# Reading a minibinder's interface with F-box protein skip24

The starting design is a helical minibinder of 72 residues, modelled against F-box protein skip24 from Trifolium pratense. Every structure and effect described here is computed, and none comes from a binding measurement.

Target sequence: MSSLPEELWTKILELGIQNSGLTYEDLCWISISCRLLHRLSSEDSLWNHLLSTDFPLFPASSFPYWSSKSLYLLRIKERILIEAAYQQRLVEEQILHYQEQL

Starting binder: SERGREMLKAAARQVLEVLDPIDRRARYAAEHGIMPGGEEFVRRFRRYLRRVLRELARDYDDPELRELIDRI

Predicted structure:
Amino acid sequence: MSSLPEELWTKILELGIQNSGLTYEDLCWISISCRLLHRLSSEDSLWNHLLSTDFPLFPASSFPYWSSKSLYLLRIKERILIEAAYQQRLVEEQILHYQEQL
Amino acid sequence: SERGREMLKAAARQVLEVLDPIDRRARYAAEHGIMPGGEEFVRRFRRYLRRVLRELARDYDDPELRELIDRI
Repeated sequence: MSSLPEELWTKILELGIQNSGLTYEDLCWISISCRLLHRLSSEDSLWNHLLSTDFPLFPASSFPYWSSKSLYLLRIKERILIEAAYQQRLVEEQILHYQEQL
Repeated sequence: SERGREMLKAAARQVLEVLDPIDRRARYAAEHGIMPGGEEFVRRFRRYLRRVLRELARDYDDPELRELIDRI
């Protein structure tokens, strides 16, 4: 059985992440396509690059038992929740301001 | 090299084979509210794949390879 060019797929994904041609959301879409791409899109080298770019103050090596993908997704979830809470507080402050003017 | 040329053709054929299920799963996820933006993802991914494969194919001057990439 001739093997597929797995190494080329790896380079395609690496170049995309390193040159910002692919996002973490793209990797998530790629991961649900097939078994090969699921495995390749989960490689720590890709997610370590994303961690260093998007979360430079939170070193990945601090969590040796977690995959870099799992750590990145936790960090992005935390960022989304913090931003949502901030936006909710701004809306609540605007409502209170409007009520005081009545 | 001749081996590099055949590897690129194999990769282009594999990309064509993989894109159909990617498109179906992205469309399904967007339609059912699981993950919106699937069609945009497929368009961006196809464009990215064409760009990368064209760059890698630059030195081979191979009409079959060019045709495969153009189908992506």

The binder's first helix lies along the target's Pro5, Leu8, Trp9, Trp29, Ile32 and Ser33. On its second helix, Phe41 and Phe45 meet target Ile30, Arg44 forms a salt bridge with target Asp26, and Tyr48 hydrogen-bonds to the backbone of target Ile12 and Gly16. All swaps are in the binder, and each variant is made from, and compared with, the best design so far.

## Variant 1

Problem: What happens on changing alanine 11 to valine, alanine 26 to glutamine and arginine 44 to glutamate?

Solution: These swaps are predicted to diminish binding sharply, and no reliable pose emerges. Originally, Ala11 touches target Leu8, Ala26 touches target Trp29, and Arg44 pairs with target Asp26. Glutamate could turn that attraction into repulsion, though no swap is tested alone.

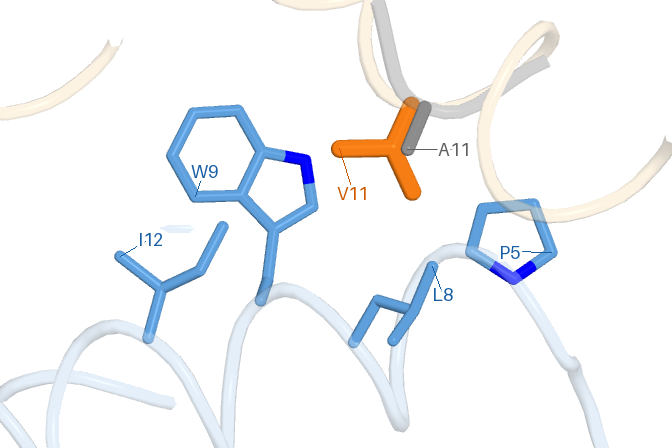
Alanine 11 to valine near Pro5, Leu8, Trp9 and Ile12, with the old side chain gray, the new one orange and target residues blue. Throughout, dashed lines are the polar contacts of just the one model drawn; the text follows the consensus of the predictions, so the two can differ.

## Variant 2

Problem: How does the design fare with tyrosine 48 to arginine, arginine 51 to glutamine and valine 52 to threonine?

Solution: The variant is predicted to be strongly deleterious, and its placement is uncertain. Tyr48 normally rests against target Ile12, Gly16 and Leu22, whereas Arg51 has no lasting contact and Val52 only grazes target Ile12. A positive charge may suit this largely nonpolar patch poorly.

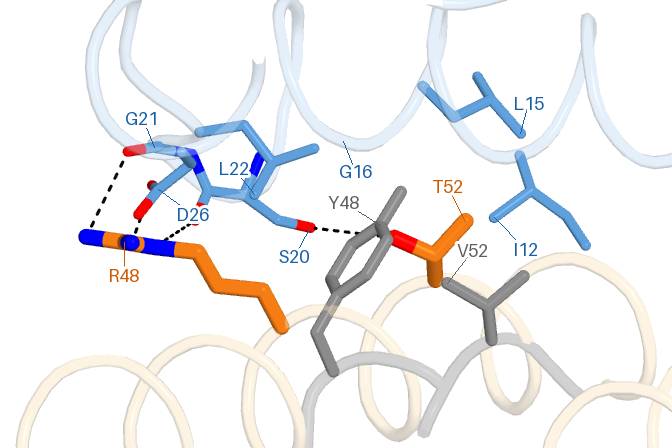
Tyrosine 48 to arginine and valine 52 to threonine, near target Ile12, Gly16 and Leu22.

## Variant 3

Problem: What follows from alanine 11 to methionine with valine 15 to serine?

Solution: The pair is predicted to be neutral. Met11 reaches beyond target Leu8 to Pro5, Trp9 and Ile12, while the small, polar Ser15 gives up most of valine's contact with Trp9. Gain and loss may cancel, and the starting design stays.

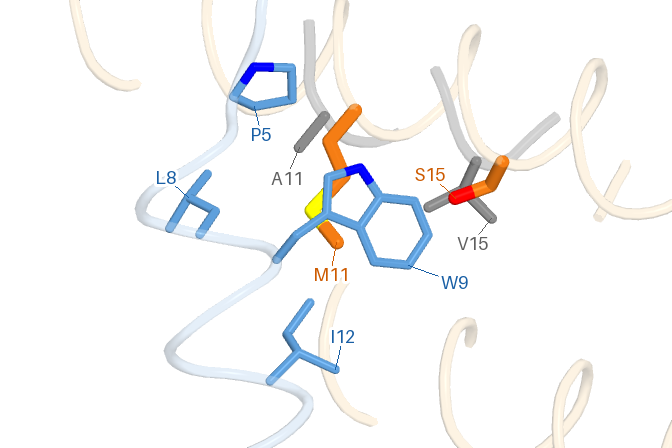
Alanine 11 to methionine and valine 15 to serine, near target Pro5, Leu8, Trp9 and Ile12.

## Variant 4

Problem: What is the effect of methionine 7 to leucine and phenylalanine 41 to glutamine?

Solution: Together they are predicted to diminish binding, leaving no dependable pose. Met7 only brushes target Leu8, but Phe41 covers target Asp26, Trp29 and Ile30. Replacing that broad ring with a polar amide seems the likelier cost.

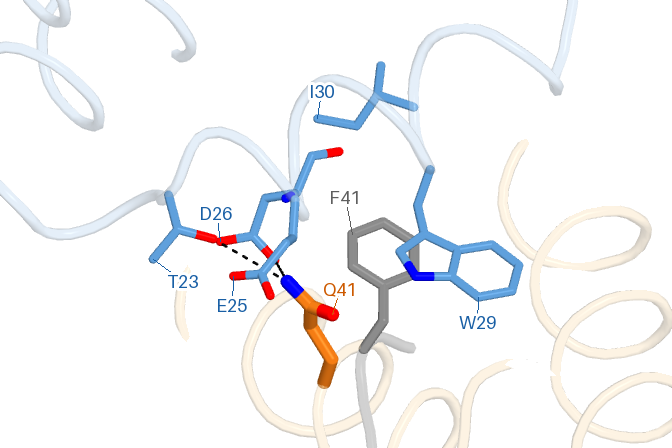
Phenylalanine 41 to glutamine, near target Asp26, Trp29 and Ile30.

## Variant 5

Problem: What comes of pairing alanine 26 to leucine with tyrosine 48 to arginine?

Solution: This combination is predicted to be deleterious, with no settled pose. Leucine adds bulk where Ala26 meets target Trp29, and arginine replaces the ring beside target Ile12 and Gly16. Both variants carrying Arg48 fare poorly, which casts suspicion on it without isolating it.

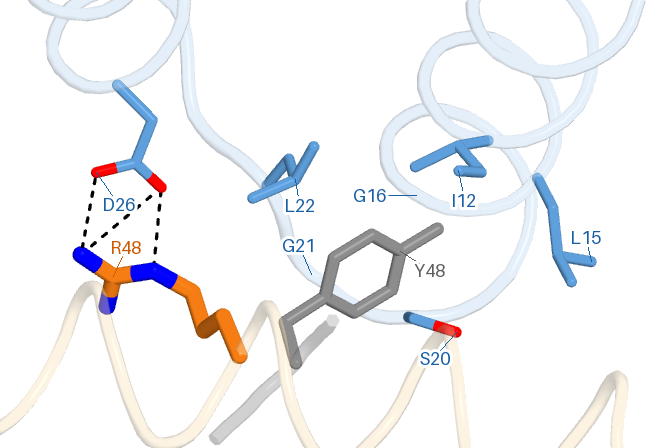
Tyrosine 48 to arginine, near target Ile12, Gly16 and Leu22.

## Variant 6

Problem: How do valine 15 to alanine and alanine 29 to arginine affect the design?

Solution: They are predicted to boost binding, and both are carried forward. Ala15 still sits against target Trp9, while Arg29 only skims target Trp29 and Ile32, where alanine lay against Trp29. Elsewhere, binder Leu8 now meets target Leu8 and Tyr48 reaches target Gly21, as Ala26 leaves target Trp29. The binder may settle differently, but the contacts offer no clear explanation.

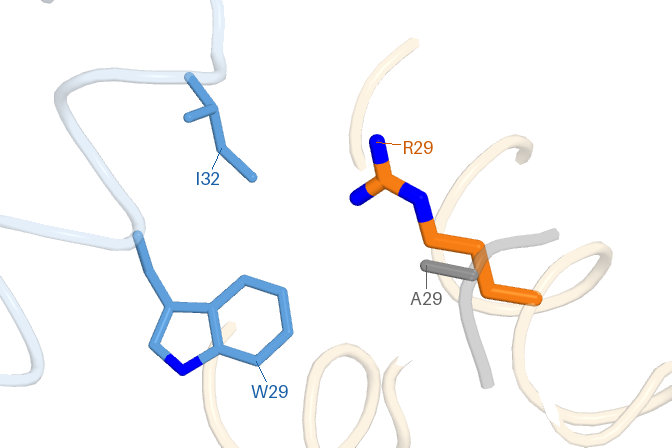
Alanine 29 to arginine near target Trp29 and Ile32, with the old binder laid onto the new pose.

## Variant 7

Problem: What results from glycine 38 to phenylalanine and phenylalanine 41 to arginine?

Solution: The swaps are predicted to diminish binding greatly. Phe38 leans on target Trp29, which glycine hardly reached. Arg41 keeps Trp29 and forms a salt bridge with target Asp26, but loses Ile30. The new contacts may not repay the loss of the ring at 41, or replacing glycine may strain the start of the helix.

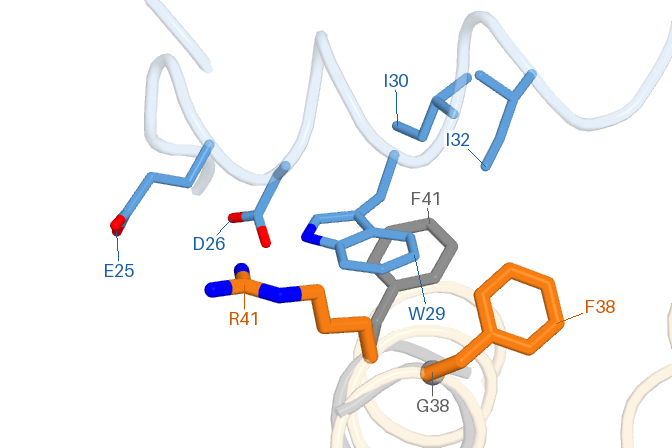
Glycine 38 to phenylalanine and phenylalanine 41 to arginine, near target Asp26, Trp29 and Ile30.

## Variant 8

Problem: Where do alanine 11 to glycine and tyrosine 48 to glutamate lead?

Solution: Their joint effect is predicted to be neutral, so neither is kept. Gly11 nearly loses target Leu8. Glu48 retains target Gly16, Gly21 and Leu22, but drops Ile12 and both backbone hydrogen bonds. Compensation may come from Arg44 bonding to the target's Gly21 backbone, Phe45 reaching its Leu37 and Leu49 reaching its Ile12. Tyrosine thus appears replaceable here.

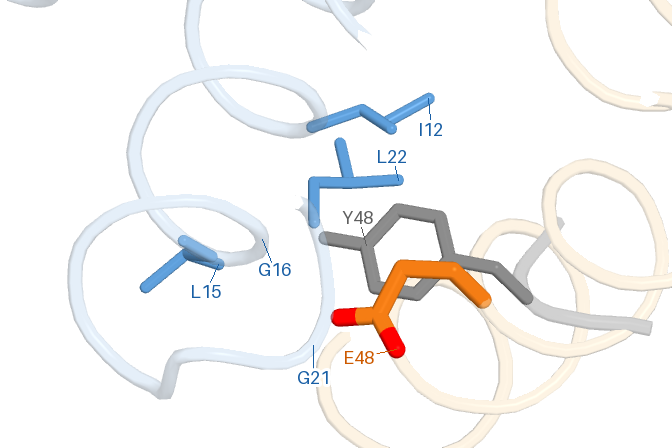
Tyrosine 48 to glutamate, near target Ile12, Gly16, Gly21 and Leu22.

## Variant 9

Problem: What happens with alanine 11 to valine and leucine 56 to phenylalanine?

Solution: This pair is predicted to be beneficial, and the variant becomes the best design so far. Val11 adds target Pro5 and Trp9 to alanine's contact with Leu8. Phe56 lies against target Leu8 and Leu15, where leucine scarcely reached Leu8. Either may help by covering more nonpolar surface. The result also suggests that Val11 was not the trouble in variant 1.

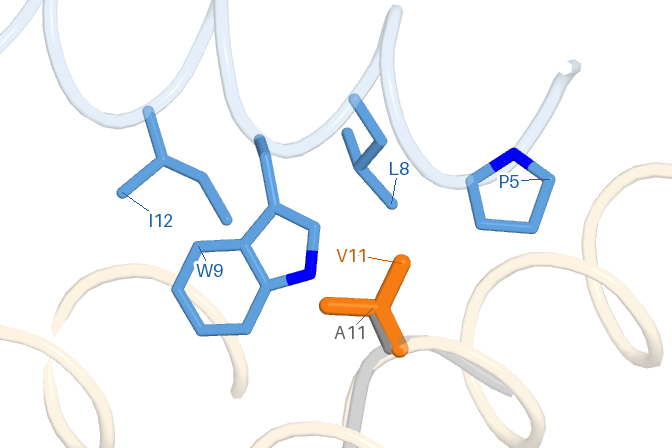
Alanine 11 to valine, near target Pro5, Leu8, Trp9 and Ile12.

## Variant 10

Problem: How does the design respond to isoleucine 22 to alanine and leucine 49 to alanine?

Solution: The variant is predicted to diminish binding severely, and it finds no convincing pose. Ile22 ordinarily contacts target Ser33, and Leu49 contacts target Trp9. Trimming both to methyl groups probably leaves gaps at the interface or between the binder's helices.

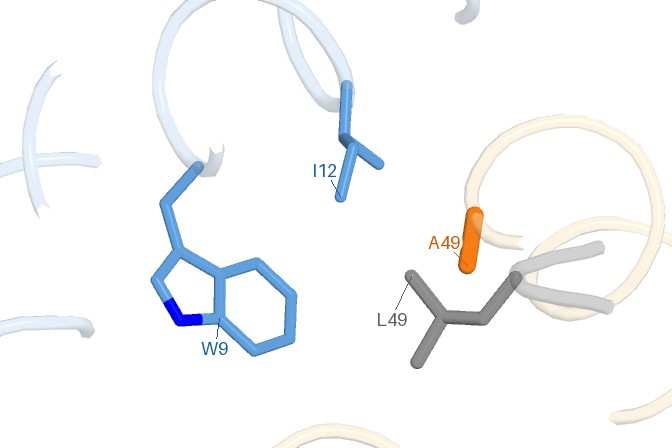
Leucine 49 to alanine, near target Trp9 and Ile12.

## Variant 11

Problem: What do glutamine 14 to tyrosine, alanine 15 to aspartate and phenylalanine 45 to isoleucine do together?

Solution: They are predicted to be highly deleterious, with no trustworthy pose. The swaps remove the glutamine that hydrogen-bonds to target Trp9, put a charge where Ala15 touches that ring, and shrink the side chain on target Ile30. Burying aspartate is generally costly, but any of the three could contribute.

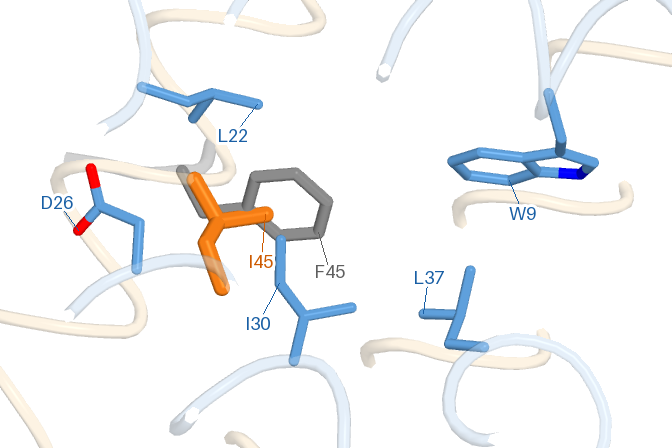
Phenylalanine 45 to isoleucine near target Leu22, Ile30 and Leu37, with the variant laid onto the earlier design's pose.

## Variant 12

Problem: What about leucine 8 to phenylalanine, glycine 37 to isoleucine and phenylalanine 56 to valine?

Solution: The trio is predicted to diminish binding markedly, and the pose is unresolved. Beforehand, binder Leu8 and Gly37 lightly touch target Leu8 and Trp29, respectively, while Phe56 covers target Leu8 and Leu15. Valine is probably too short for that role, and the two enlarged side chains may crowd their surroundings.

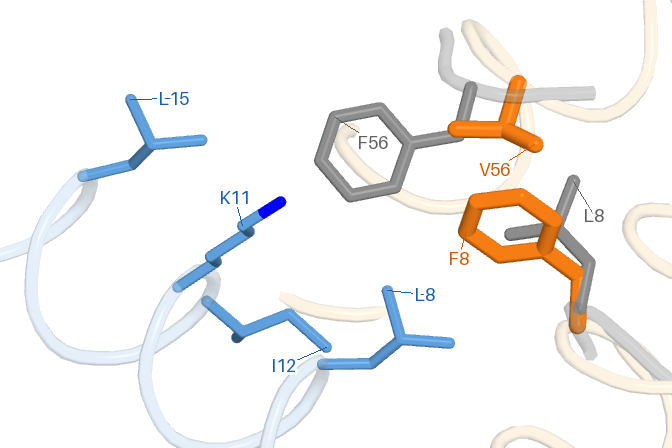
Phenylalanine 56 to valine and leucine 8 to phenylalanine, near target Leu8, Ile12 and Leu15.

## Variant 13

Problem: What is the outcome of glutamine 14 to asparagine with phenylalanine 45 to methionine?

Solution: These swaps are predicted to be very deleterious. Yet Asn14 keeps the hydrogen bond to target Trp9 and presses against it, while Met45 keeps target Ile30 and adds Leu22. Elsewhere, Val18 loses target Cys34 and Tyr48 loses target Gly21. The contacts do not account for so large an effect.

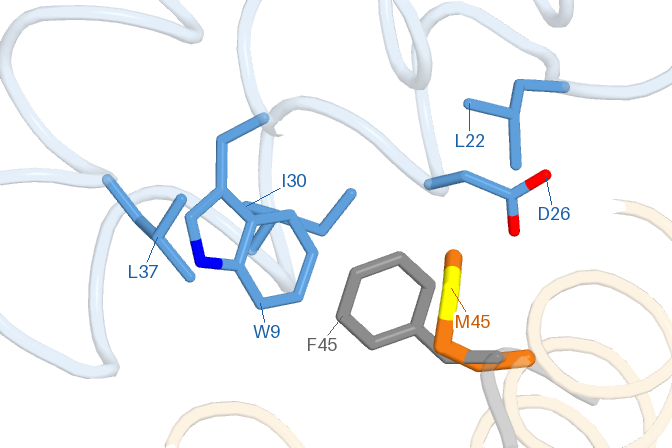
Phenylalanine 45 to methionine, near target Leu22, Ile30 and Leu37.

## Variant 14

Problem: What follows from methionine 7 to alanine, alanine 10 to valine and arginine 47 to alanine?

Solution: The set is predicted to boost binding, so all three are carried forward. Ala7 touches target Leu4 and Pro5, where methionine touched Leu4 and Leu8. Val10 firms up alanine's faint contact with Pro5, and position 47 has no steady contact either way. Val18 also gains target Ser33 and Leu37, although Arg25 loses a backbone hydrogen bond to Ser33. A closer fit around Pro5 is plausible, but the credit cannot be divided.

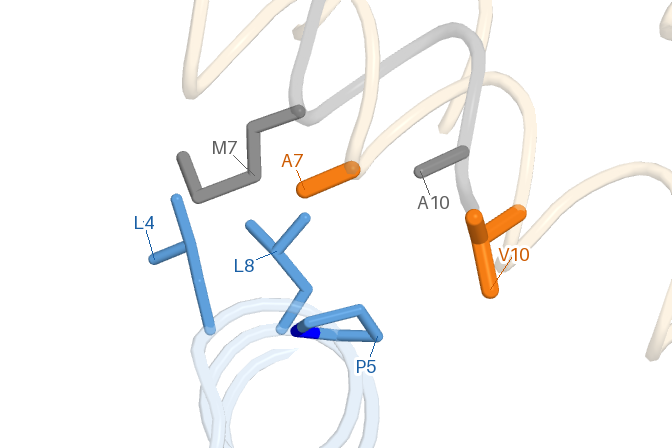
Methionine 7 to alanine and alanine 10 to valine, near target Leu4, Pro5 and Leu8.

## Variant 15

Problem: How do phenylalanine 45 to isoleucine, leucine 53 to alanine and phenylalanine 56 to tryptophan play out?

Solution: The variant is predicted to diminish binding. Ile45 keeps target Ile30 and adds Asp26, but neighboring Phe41 loses both. Ala53 gives up a marginal contact with target Ile12, and Trp56 trades target Leu15 for Lys11. The new shapes may disturb the helix's fit at both ends.

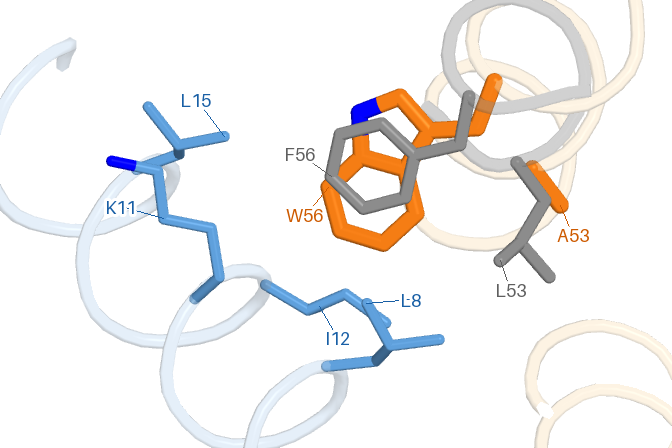
Leucine 53 to alanine and phenylalanine 56 to tryptophan, near target Leu8, Lys11, Ile12 and Leu15.

## Variant 16

Problem: What is the effect of glycine 4 to arginine and glutamate 39 to leucine?

Solution: Both together are predicted to leave binding essentially unchanged, and they are dropped. Arg4 merely brushes target Leu4 and Leu8, much as glycine brushed Leu4, and neither residue at 39 engages the target steadily. Such peripheral positions probably matter little.

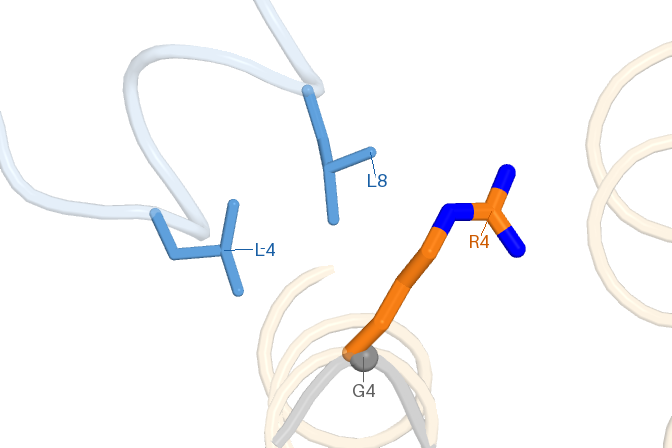
Glycine 4 to arginine, near target Leu4 and Leu8.

## Variant 17

Problem: What happens with isoleucine 34 to glycine and glutamate 67 to arginine?

Solution: The pair is predicted to be neutral and is not kept. Neither the loop position, 34, nor position 67 on the third helix holds a target contact before or after. Binder Met35 loses target Trp29, apparently at little cost.

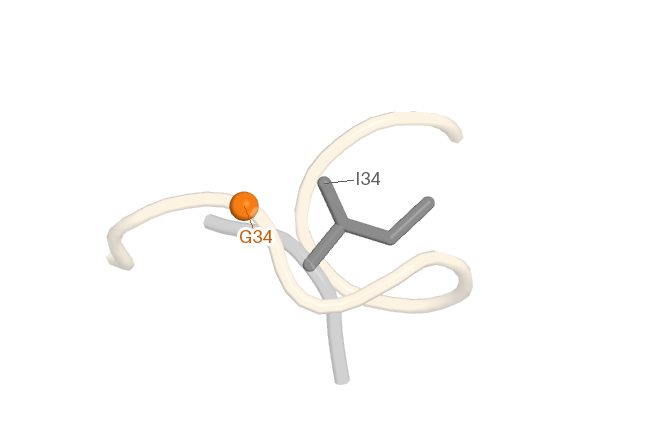
Isoleucine 34 to glycine, with no target residue close enough to be drawn.

## The final design

Variant 14 is the best overall, with a confidently modelled interface and predicted binding far better than the starting design's. It combines the swaps of variants 6, 9 and 14.

Final binder: SERGREALKVVARQALEVLDPIDRRARYRAEHGIMPGGEEFVRRFRAYLRRVLREFARDYDDPELRELIDRI

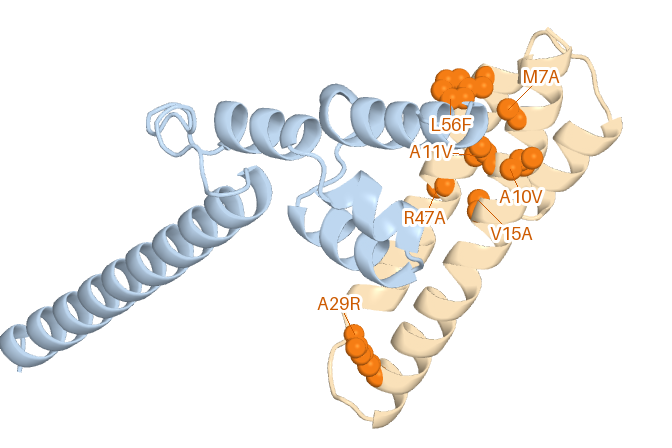
The final complex, with the target pale blue, the binder pale orange and side chains that differ from the start as orange spheres.

## What this target wants

The predictions favor broad nonpolar contact from two helices, though grouped swaps leave each position's share uncertain. On the first, they favor compact side chains, with binder Ala7, Val10, Val11 and Ala15 along target Leu4, Pro5, Leu8 and Trp9. Gln14 hydrogen-bonds to that tryptophan, while Val18 and Ile22 cover target Ser33.

On the second helix, they favor phenylalanine at 41 and 45 over target Ile30, and at 56 over target Leu8, Ile12 and Leu15. Leu49 and Val52 supply aliphatic contact with target Trp9 and Ile12. Arg44 complements target Asp26, and Tyr48 bonds to the target's backbone, although a variant with glutamate there holds level.

The predictions disfavor variants that replace those phenylalanines, shorten Ile22 and Leu49 together, or introduce aspartate at 15, glutamate at 44 or arginine at 48. The swaps tried at 4, 34, 39 and 67 offer no expected gain.